Q: The target is a chemotaxis phosphatase CheX-like domain-containing protein from a Phycisphaerales bacterium.

Target sequence: MKPIDADTLSQMTISMLERTAMVLAEPAPPDATLPSPSHFARIVYSGPSSGSITLAASEGFLRELASSLLGVEPTEVTIESHGHDALREMANIVGGSVLLALAGDQCEYSLGLPALIPAADATSNPTSAHAECAVSTESGLLRVQWKDTPKAKAA

Starting binder: MSIFEKLIIQFLETAVEVAKKGYITKEELLEAIRFLKKLIQENNKKIREEGPSEETKRIEKIQEIFFVILLELFDLYHERKRNQ

This is the structural model for those sequences.
């Protein structure tokens, strides 16, 4: 079982961007600031533990990602359709990669559907397990936050 | 595979080999990456627009080769940045 620290999360994210979307990426300083406007997606999971992966993206990143995934020119990308779809898809991809790392060969996790969230929800309180990274691409910046909460929910 | 496509693949494989030996600049490597990405994107657009056919099946096989080369170029680019 491997811990997921900031470096591991960064390398997982870079690997997914490169292998699934042909987006060349590299680590950015962990305190890198997203230019405005920025967009947020979250995917949640449950199982032996519960948690979430939150992606925060600049519009330049979204144009680059959507262009690669959809085959349209970056200047023809509409953020509210192409960009948001691409961000949700990347949240699903990164979320799946995180779950594979947590579960190994045996996966009792359930991965929810990715959703766009307001900026205020993306910056809510930290949990007991946490990793965060930033990656840069030719056209933009992506921040990724992973939170894992012990299964303590009373039903 | 057309003669044209074979020449492109030979060029890209040569670029990989010379990059491994340090004979091209980081900027030239990035230019090769951009060139290959554009080829892949143009082919993906063609496959999407034309739908299944013998021609798009042929192009899909070429895309597999291009994608492998692209990932190798990405790896080489990262090795160069780490060493410079």
């Amino acid at each position: 079982m491997k811990p997921i620290d900031a470096d591991t999360l960064s390398q997982m994210t870079i690997s997914m961007l490169e292998r699934t979307a042909m987006v060349l990426a590299e680590p950015a300083p962990p305190d890198a600031t997203l230019p405005s406007p920025s967009h947020f997606a979250r995917i949640v999971y449950s199982g032996p533990s519960s948690g979430s992966i939150t992606l925060a993206a600049s519009e330049g990143f979204l144009r680059e990602l959507a262009s690669s995934l959809l085959g349209v020119e970056p200047t023809e990308v509409t953020i509210e359709s192409h960009g948001h779809d691409a961000l949700r898809e990347m949240a699903n991809i990164v979320g799946g990669s995180v779950l594979l790392a947590l579960a190994g060969d045996q996966c009792e996790y359930s991965l929810g559907l990715p959703a766009l969230i307001p900026a205020a929800d993306a910056t809510s309180n930290p949990t007991s397990a946490h990793a965060e990274c930033a990656v840069s691409t030719e056209s933009g910046l992506l921040r990724v936050q992973w939170k894992d909460t012990p299964k303590a929910k009373a039903a | 595979m057309s003669i044209f496509e074979k020449l492109i693949i030979q060029f890209l494989e040569t670029a990989v080999e010379v990059a491994k030996k340090g004979y091209i600049t980081k900027e030239e490597l990035l230019e090769a990456i951009r060139f290959l990405k554009k080829l892949i994107q143009e082919n993906n657009k063609k496959i999407r627009e034309e739908g299944p056919s013998e021609e798009t099946k042929r192009i899909e096989k070429i895309q597999e080769i291009f994608f492998v080369i692209l990932l190798e170029l990405f790896d080489l680019y990262h090795e160069r940045k780490r060493n410079q």

A: All structures and binding outcomes here are computed predictions, and none is measured in an experiment.

Q: The first mutant changes the binder's Phe67 to Gly and Leu71 to Lys. Both original residues rest against target Arg19, and Phe67 also against Met22. What happens?

A: It is predicted to bind worse. Gly67 makes no lasting contact, and Lys71 puts a positive charge beside Arg19. Lost packing and repulsion may both contribute.

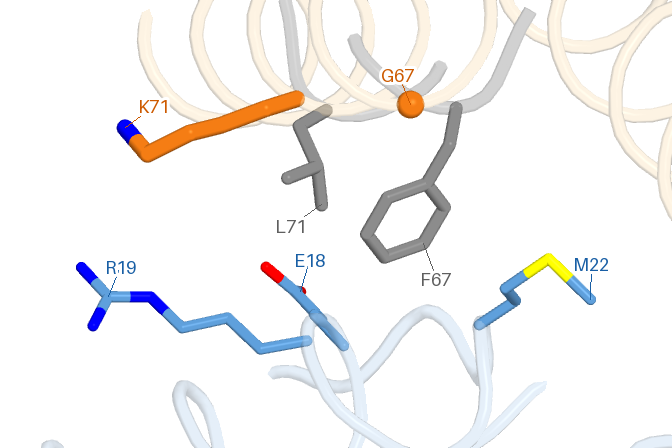
Phe67 to Gly and Leu71 to Lys near target Glu18, Arg19 and Met22, with old side chains gray, new ones orange and target residues blue. The close-ups each come from a single predicted structure, whose polar contacts are dashed; the text goes by what most predictions agree on, which may be fewer bonds.

Q: Back on the starting design, what about Leu30 to Ala, Arg48 to Pro and Phe74 to Ile? Leu30 grazes target Leu24, Arg48 grazes Gly71, and Phe74 lies against Glu18, Met22 and Leu24.

A: Predicted affinity falls sharply. Ile74 misses Met22, and binder Lys81 loses its salt bridge to target Glu26, though hydrogen bonds form elsewhere. Proline may also distort the second helix.

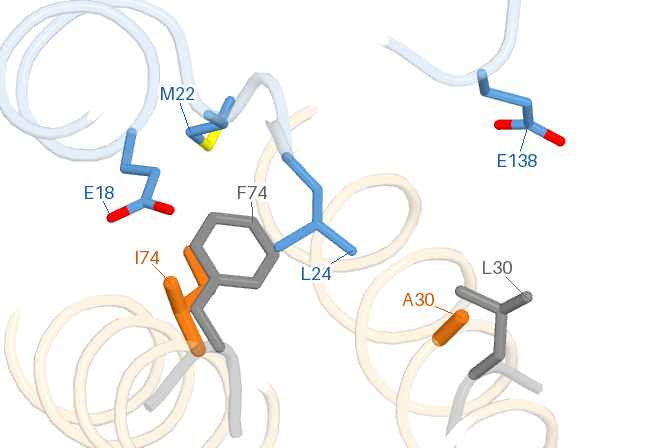
Phe74 to Ile and Leu30 to Ala, with target Glu18, Met22, Leu24 and Glu138.

Q: And Asn44 to Met with Phe67 to Arg? Asn44, in the second helix, has no stable contact, while Phe67 covers target Arg19 and Met22.

A: This mutant ranks far higher and becomes the best design so far. Met44 reaches target Leu70 and Gly71, Arg67 keeps Met22, and binder Gln41 and Tyr77 gain hydrogen bonds. Methionine's added nonpolar contact is a plausible cause, but the two mutations are not separated.

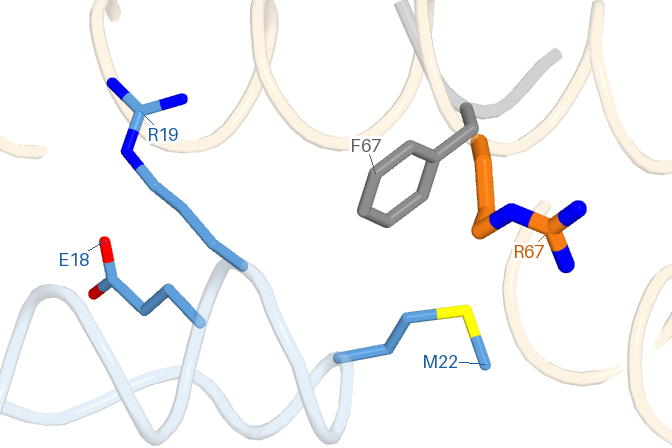
Phe67 to Arg, with target Glu18, Arg19 and Met22.

Q: Building on that, how do Lys37 to Arg and Tyr77 to Trp fare? Lys37 hydrogen-bonds to the target's Met22 backbone, and Tyr77 touches Leu24 and hydrogen-bonds to Glu26.

A: Together they are predicted to be harmful. Both hydrogen bonds survive and Arg37 adds a salt bridge to target Glu64, while Trp77 packs less against Glu26. The contacts do not clearly explain the decline.

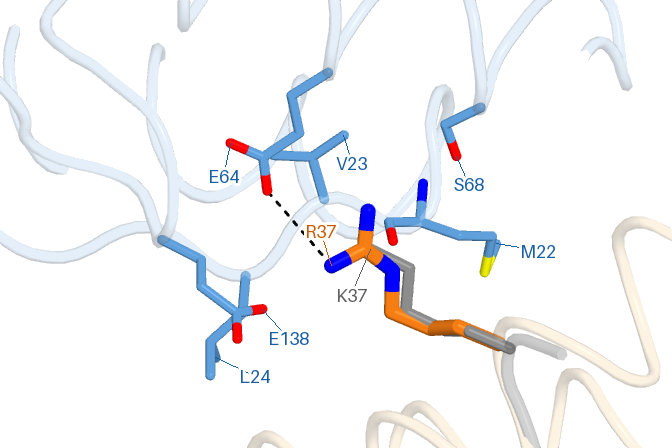
Lys37 to Arg, with target Met22, Glu64, Ser68 and Glu138.

Q: What of Ala15 to Val in the first helix and Ser53 to Thr in a loop, neither in regular contact with the target?

A: They are predicted to be harmless, with no gain. The new side chains also stay clear of the target, probably explaining the tie.

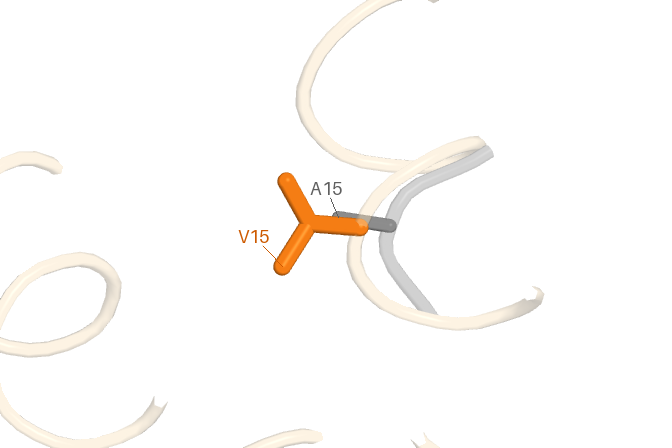
Ala15 to Val, with no target residue near enough to draw.

Q: Suppose the best design so far takes Leu30 to Arg and Phe74 to Ile. Leu30 brushes target Leu24, and Phe74 now spans Glu18, Met22, Val23 and Leu24.

A: It ranks lower. Arg30 only skims the target, and Ile74 lets go of Met22 and Val23. The shorter, branched side chain probably cannot cover this nonpolar loop as the ring does.

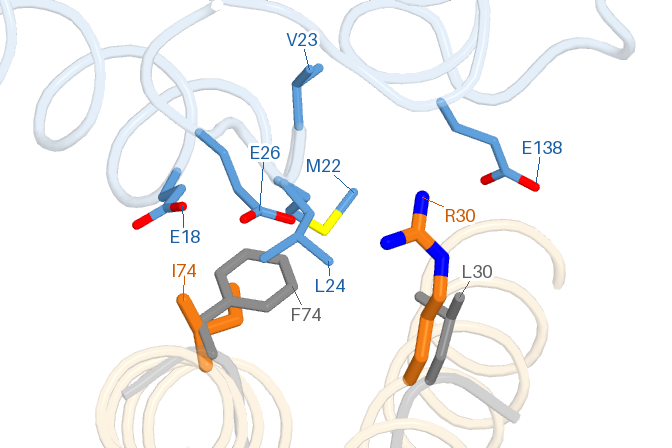
Phe74 to Ile and Leu30 to Arg, with target Met22, Val23, Leu24 and Glu26.

Q: What about Leu30 to Lys with Arg82 to Pro? Leu30 has that light touch on target Leu24, and Arg82 has no steady partner.

A: Predicted affinity hardly moves, so neither is kept. Lys30 settles against Leu24, while Phe74 slips off Val23. Proline is probably tolerated because it sits near the chain's end.

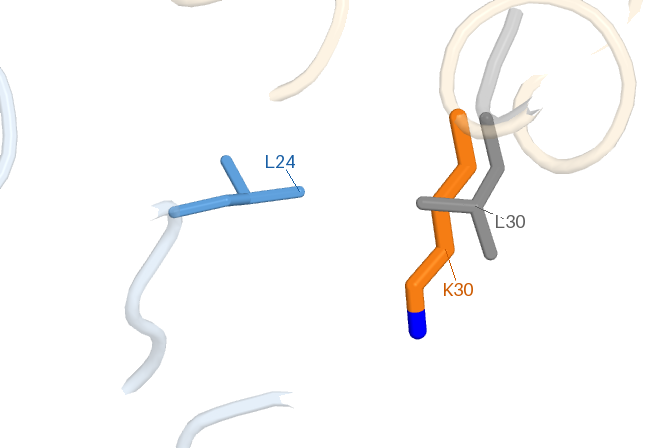
Leu30 to Lys beside target Leu24.

Q: Next come Ile40 to Trp and Arg48 to Met. Ile40 leans on target Met22, and Arg48 now hydrogen-bonds to the backbone of target Leu70 and Gly71.

A: The mutant ranks about the same and is not adopted. Trp40 keeps Met22 and adds hydrogen bonds to Ser68, while Met48 trades its bonds for packing on target Leu70. Neighboring contacts reshuffle, and gains may offset losses.

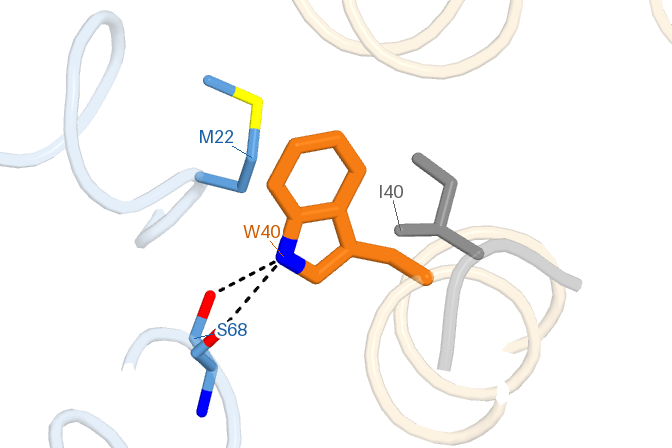
Ile40 to Trp, with target Met22 and Ser68.

Q: How about Gln41 to Tyr, Arg67 to Lys and Phe74 to His? Gln41 hydrogen-bonds to target Ser67 and the Val72 backbone and touches Gly71. Arg67 meets Met22, and Phe74 covers Glu18 and the Met22 loop.

A: It is predicted to bind much worse. Tyr41 shifts its hydrogen bond to Ser68, Lys67 retains Met22, and His74 loses Met22 and Val23. A smaller, polar ring likely suits that patch poorly, though it is not tested alone.

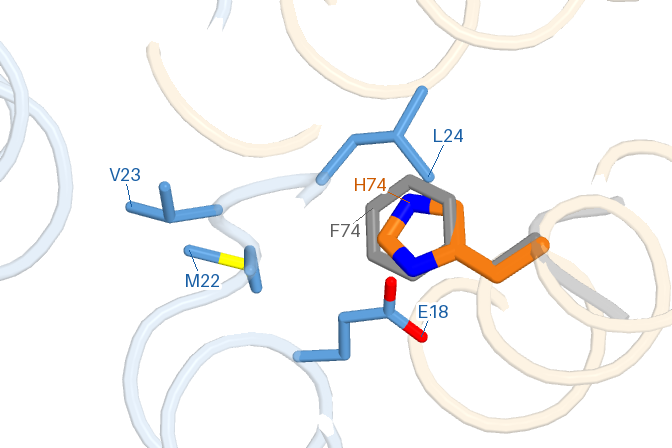
Phe74 to His, with target Glu18, Met22, Val23 and Leu24.

Q: And Val18 to Ala with Tyr23 to Glu, two binder residues that make no consistent target contact?

A: The pair is predicted to be neutral and is left out. Neither replacement engages the target either.

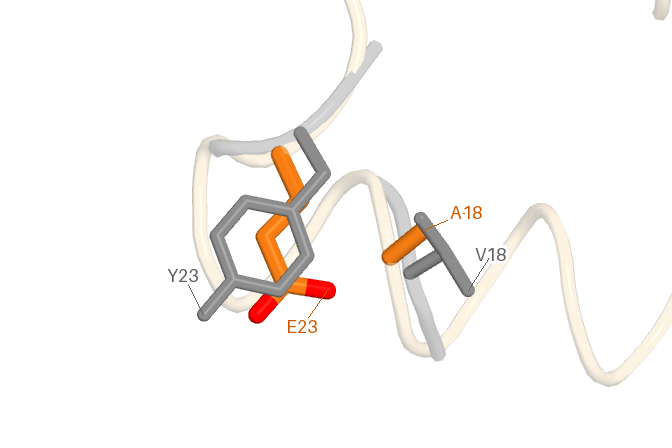
Val18 to Ala and Tyr23 to Glu, with no target residue close enough to show.

Q: Consider Arg34 to Met, Lys45 to Arg and Arg48 to Leu. Arg34 forms a salt bridge with target Glu138, Lys45 grazes Gly71, and Arg48 bonds to the Leu70 and Gly71 backbone.

A: Predicted affinity falls. Arg45 gains a salt bridge to target Glu73, but Met34 and Leu48 keep only faint contact. Since a mutant with Met48 holds its rank, the lost Glu138 bridge or leucine's shorter reach may matter more than the backbone bonds.

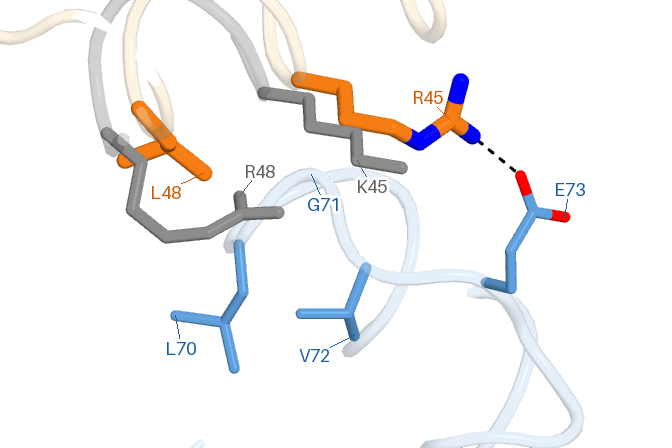
Arg48 to Leu and Lys45 to Arg, with target Leu70, Gly71 and Glu73.

Q: What about Gln41 to Tyr, Lys45 to Tyr and Leu71 to Ser? Gln41 bonds to target Ser67 and Val72, Lys45 brushes Gly71, and Leu71 rests on Arg19.

A: This ranks lower. Tyr41 reaches target Met22, Ser68 and Gly71, but Tyr45 and Ser71 hold no contact, and Phe74 leaves Val23. Serine is probably too small to cover the nonpolar stem of Arg19.

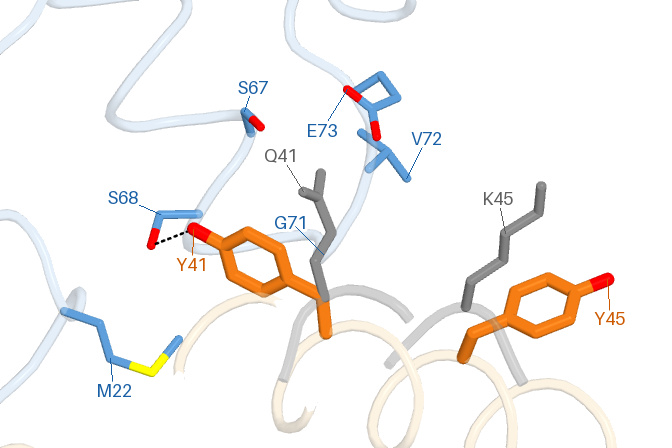
Gln41 to Tyr and Lys45 to Tyr, with target Met22, Ser67, Ser68 and Gly71.

Q: Now take Lys37 to Glu, Arg48 to Lys and Phe74 to Ala. Lys37 and Arg48 bond to the target's backbone at Met22 and at Leu70 and Gly71, and Phe74 covers the Met22 loop.

A: The set is predicted to be very harmful. No reliable bound arrangement emerges, so new contacts are unknown. Alanine removes the ring, and glutamate cannot donate lysine's hydrogen bond; either could contribute.

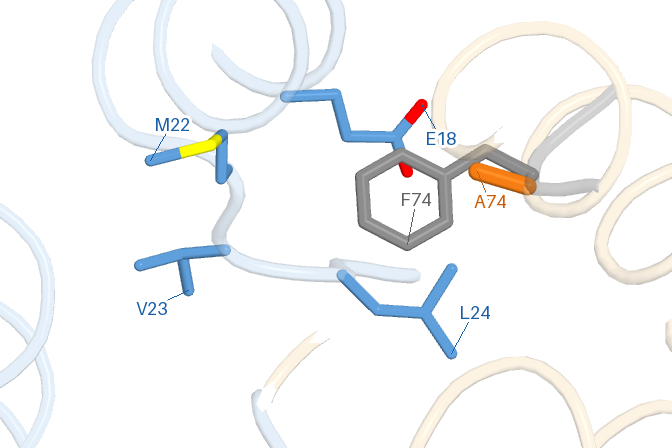
Phe74 to Ala, overlaid on the earlier design's pose, with target Glu18, Met22, Val23 and Leu24.

Q: What happens with Lys37 to Arg, Gln41 to Pro and Tyr77 to Leu? The originals hydrogen-bond to the target's Met22 backbone, to Ser67 and Val72, and to Glu26, respectively.

A: Predicted affinity drops steeply. Arg37 gains salt bridges to target Glu64 and Glu138, but Pro41 and Leu77 only pack, without the former hydrogen bonds. A mid-helix proline may also bend the binding surface.

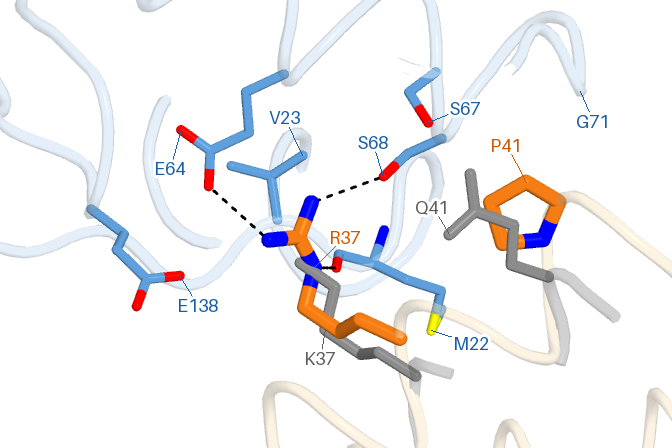
Lys37 to Arg and Gln41 to Pro, with target Met22, Glu64, Ser67, Gly71 and Glu138.

Q: And Leu71 to Val with Phe74 to Leu? These third-helix residues cover target Arg19 and the patch formed by Glu18 and the Met22 loop.

A: The mutant is predicted to bind far worse, and its placement on the target is uncertain. Both replacements are nonpolar but smaller, suggesting that size and shape matter here.

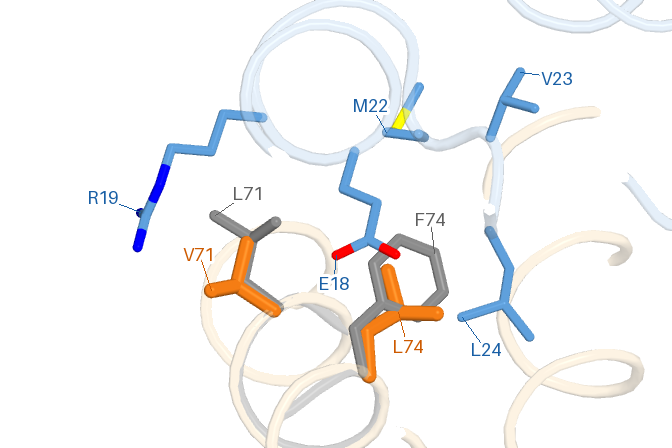
Phe74 to Leu and Leu71 to Val, overlaid on the earlier design's pose, with target Glu18, Arg19, Met22 and Leu24.

Q: What about Tyr23 to Glu, Lys26 to Glu and Gln41 to Leu? Tyr23 has no steady contact, Lys26 forms a salt bridge with target Glu26, and Gln41 bonds to target Ser67 and Val72.

A: It ranks higher and becomes the best design so far. The salt bridge and glutamine's bonds disappear, but Leu41 nestles against target Ser68, to which Lys37 now hydrogen-bonds. Leucine may fit better and stabilize the helix, though no mutation is isolated.

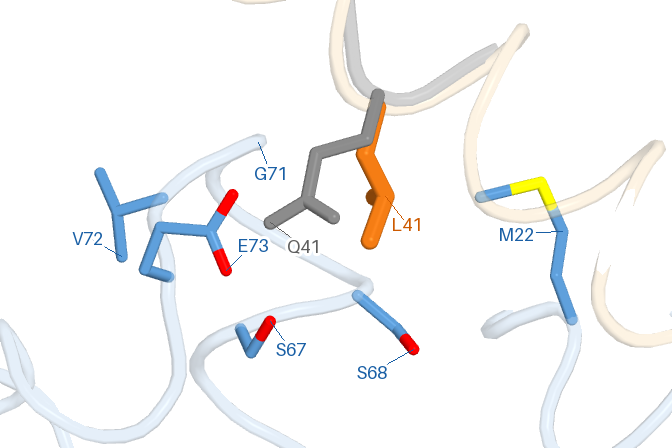
Gln41 to Leu, with target Met22, Ser67, Ser68, Gly71 and Val72.

Q: Which design is best overall?

A: That one, which is predicted to bind far better than the start. It carries Tyr23 to Glu, Lys26 to Glu, Gln41 to Leu, Asn44 to Met and Phe67 to Arg.

Final sequence: MSIFEKLIIQFLETAVEVAKKGEITEEELLEAIRFLKKLILENMKKIREEGPSEETKRIEKIQEIFRVILLELFDLYHERKRNQ

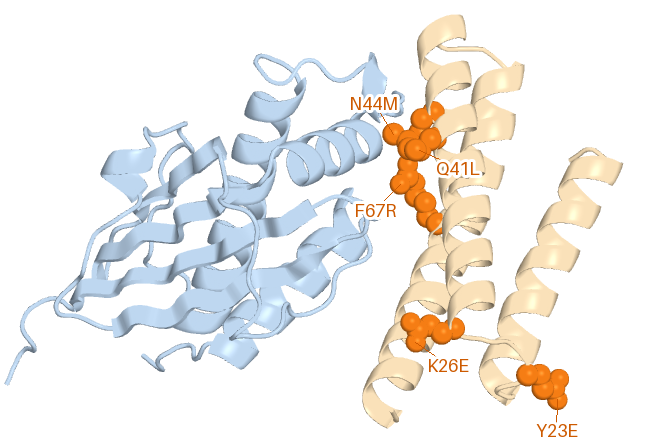
The final complex, with the target pale blue, the binder pale orange and side chains that differ from the start as orange spheres.

Q: What does this target want from a binder?

A: The predictions favor close packing around the target's Met22 loop. Binder Phe74 appears central, with Ile40, Leu70 and Arg67 also against Met22, and Leu71 on Arg19. Along target Ser68 to Gly71, they favor nonpolar Leu41 and Met44, beside a long side chain at 48.

Polar contacts surround this core: binder Arg34 to Glu138, Lys37 to Ser68 and the Met22 backbone, Tyr77 to Glu26, and His78 to Glu18 and the Ala25 backbone.

Mutations come in groups, so individual blame is tentative. Still, every mutant replacing Phe74 or Leu71 ranks lower, as do those with proline within the second helix or tyrosine at 41. Arginine at 37 or 45 adds salt bridges without rescuing its mutants, so the predictions favor preserving the packing over simply adding charge pairs.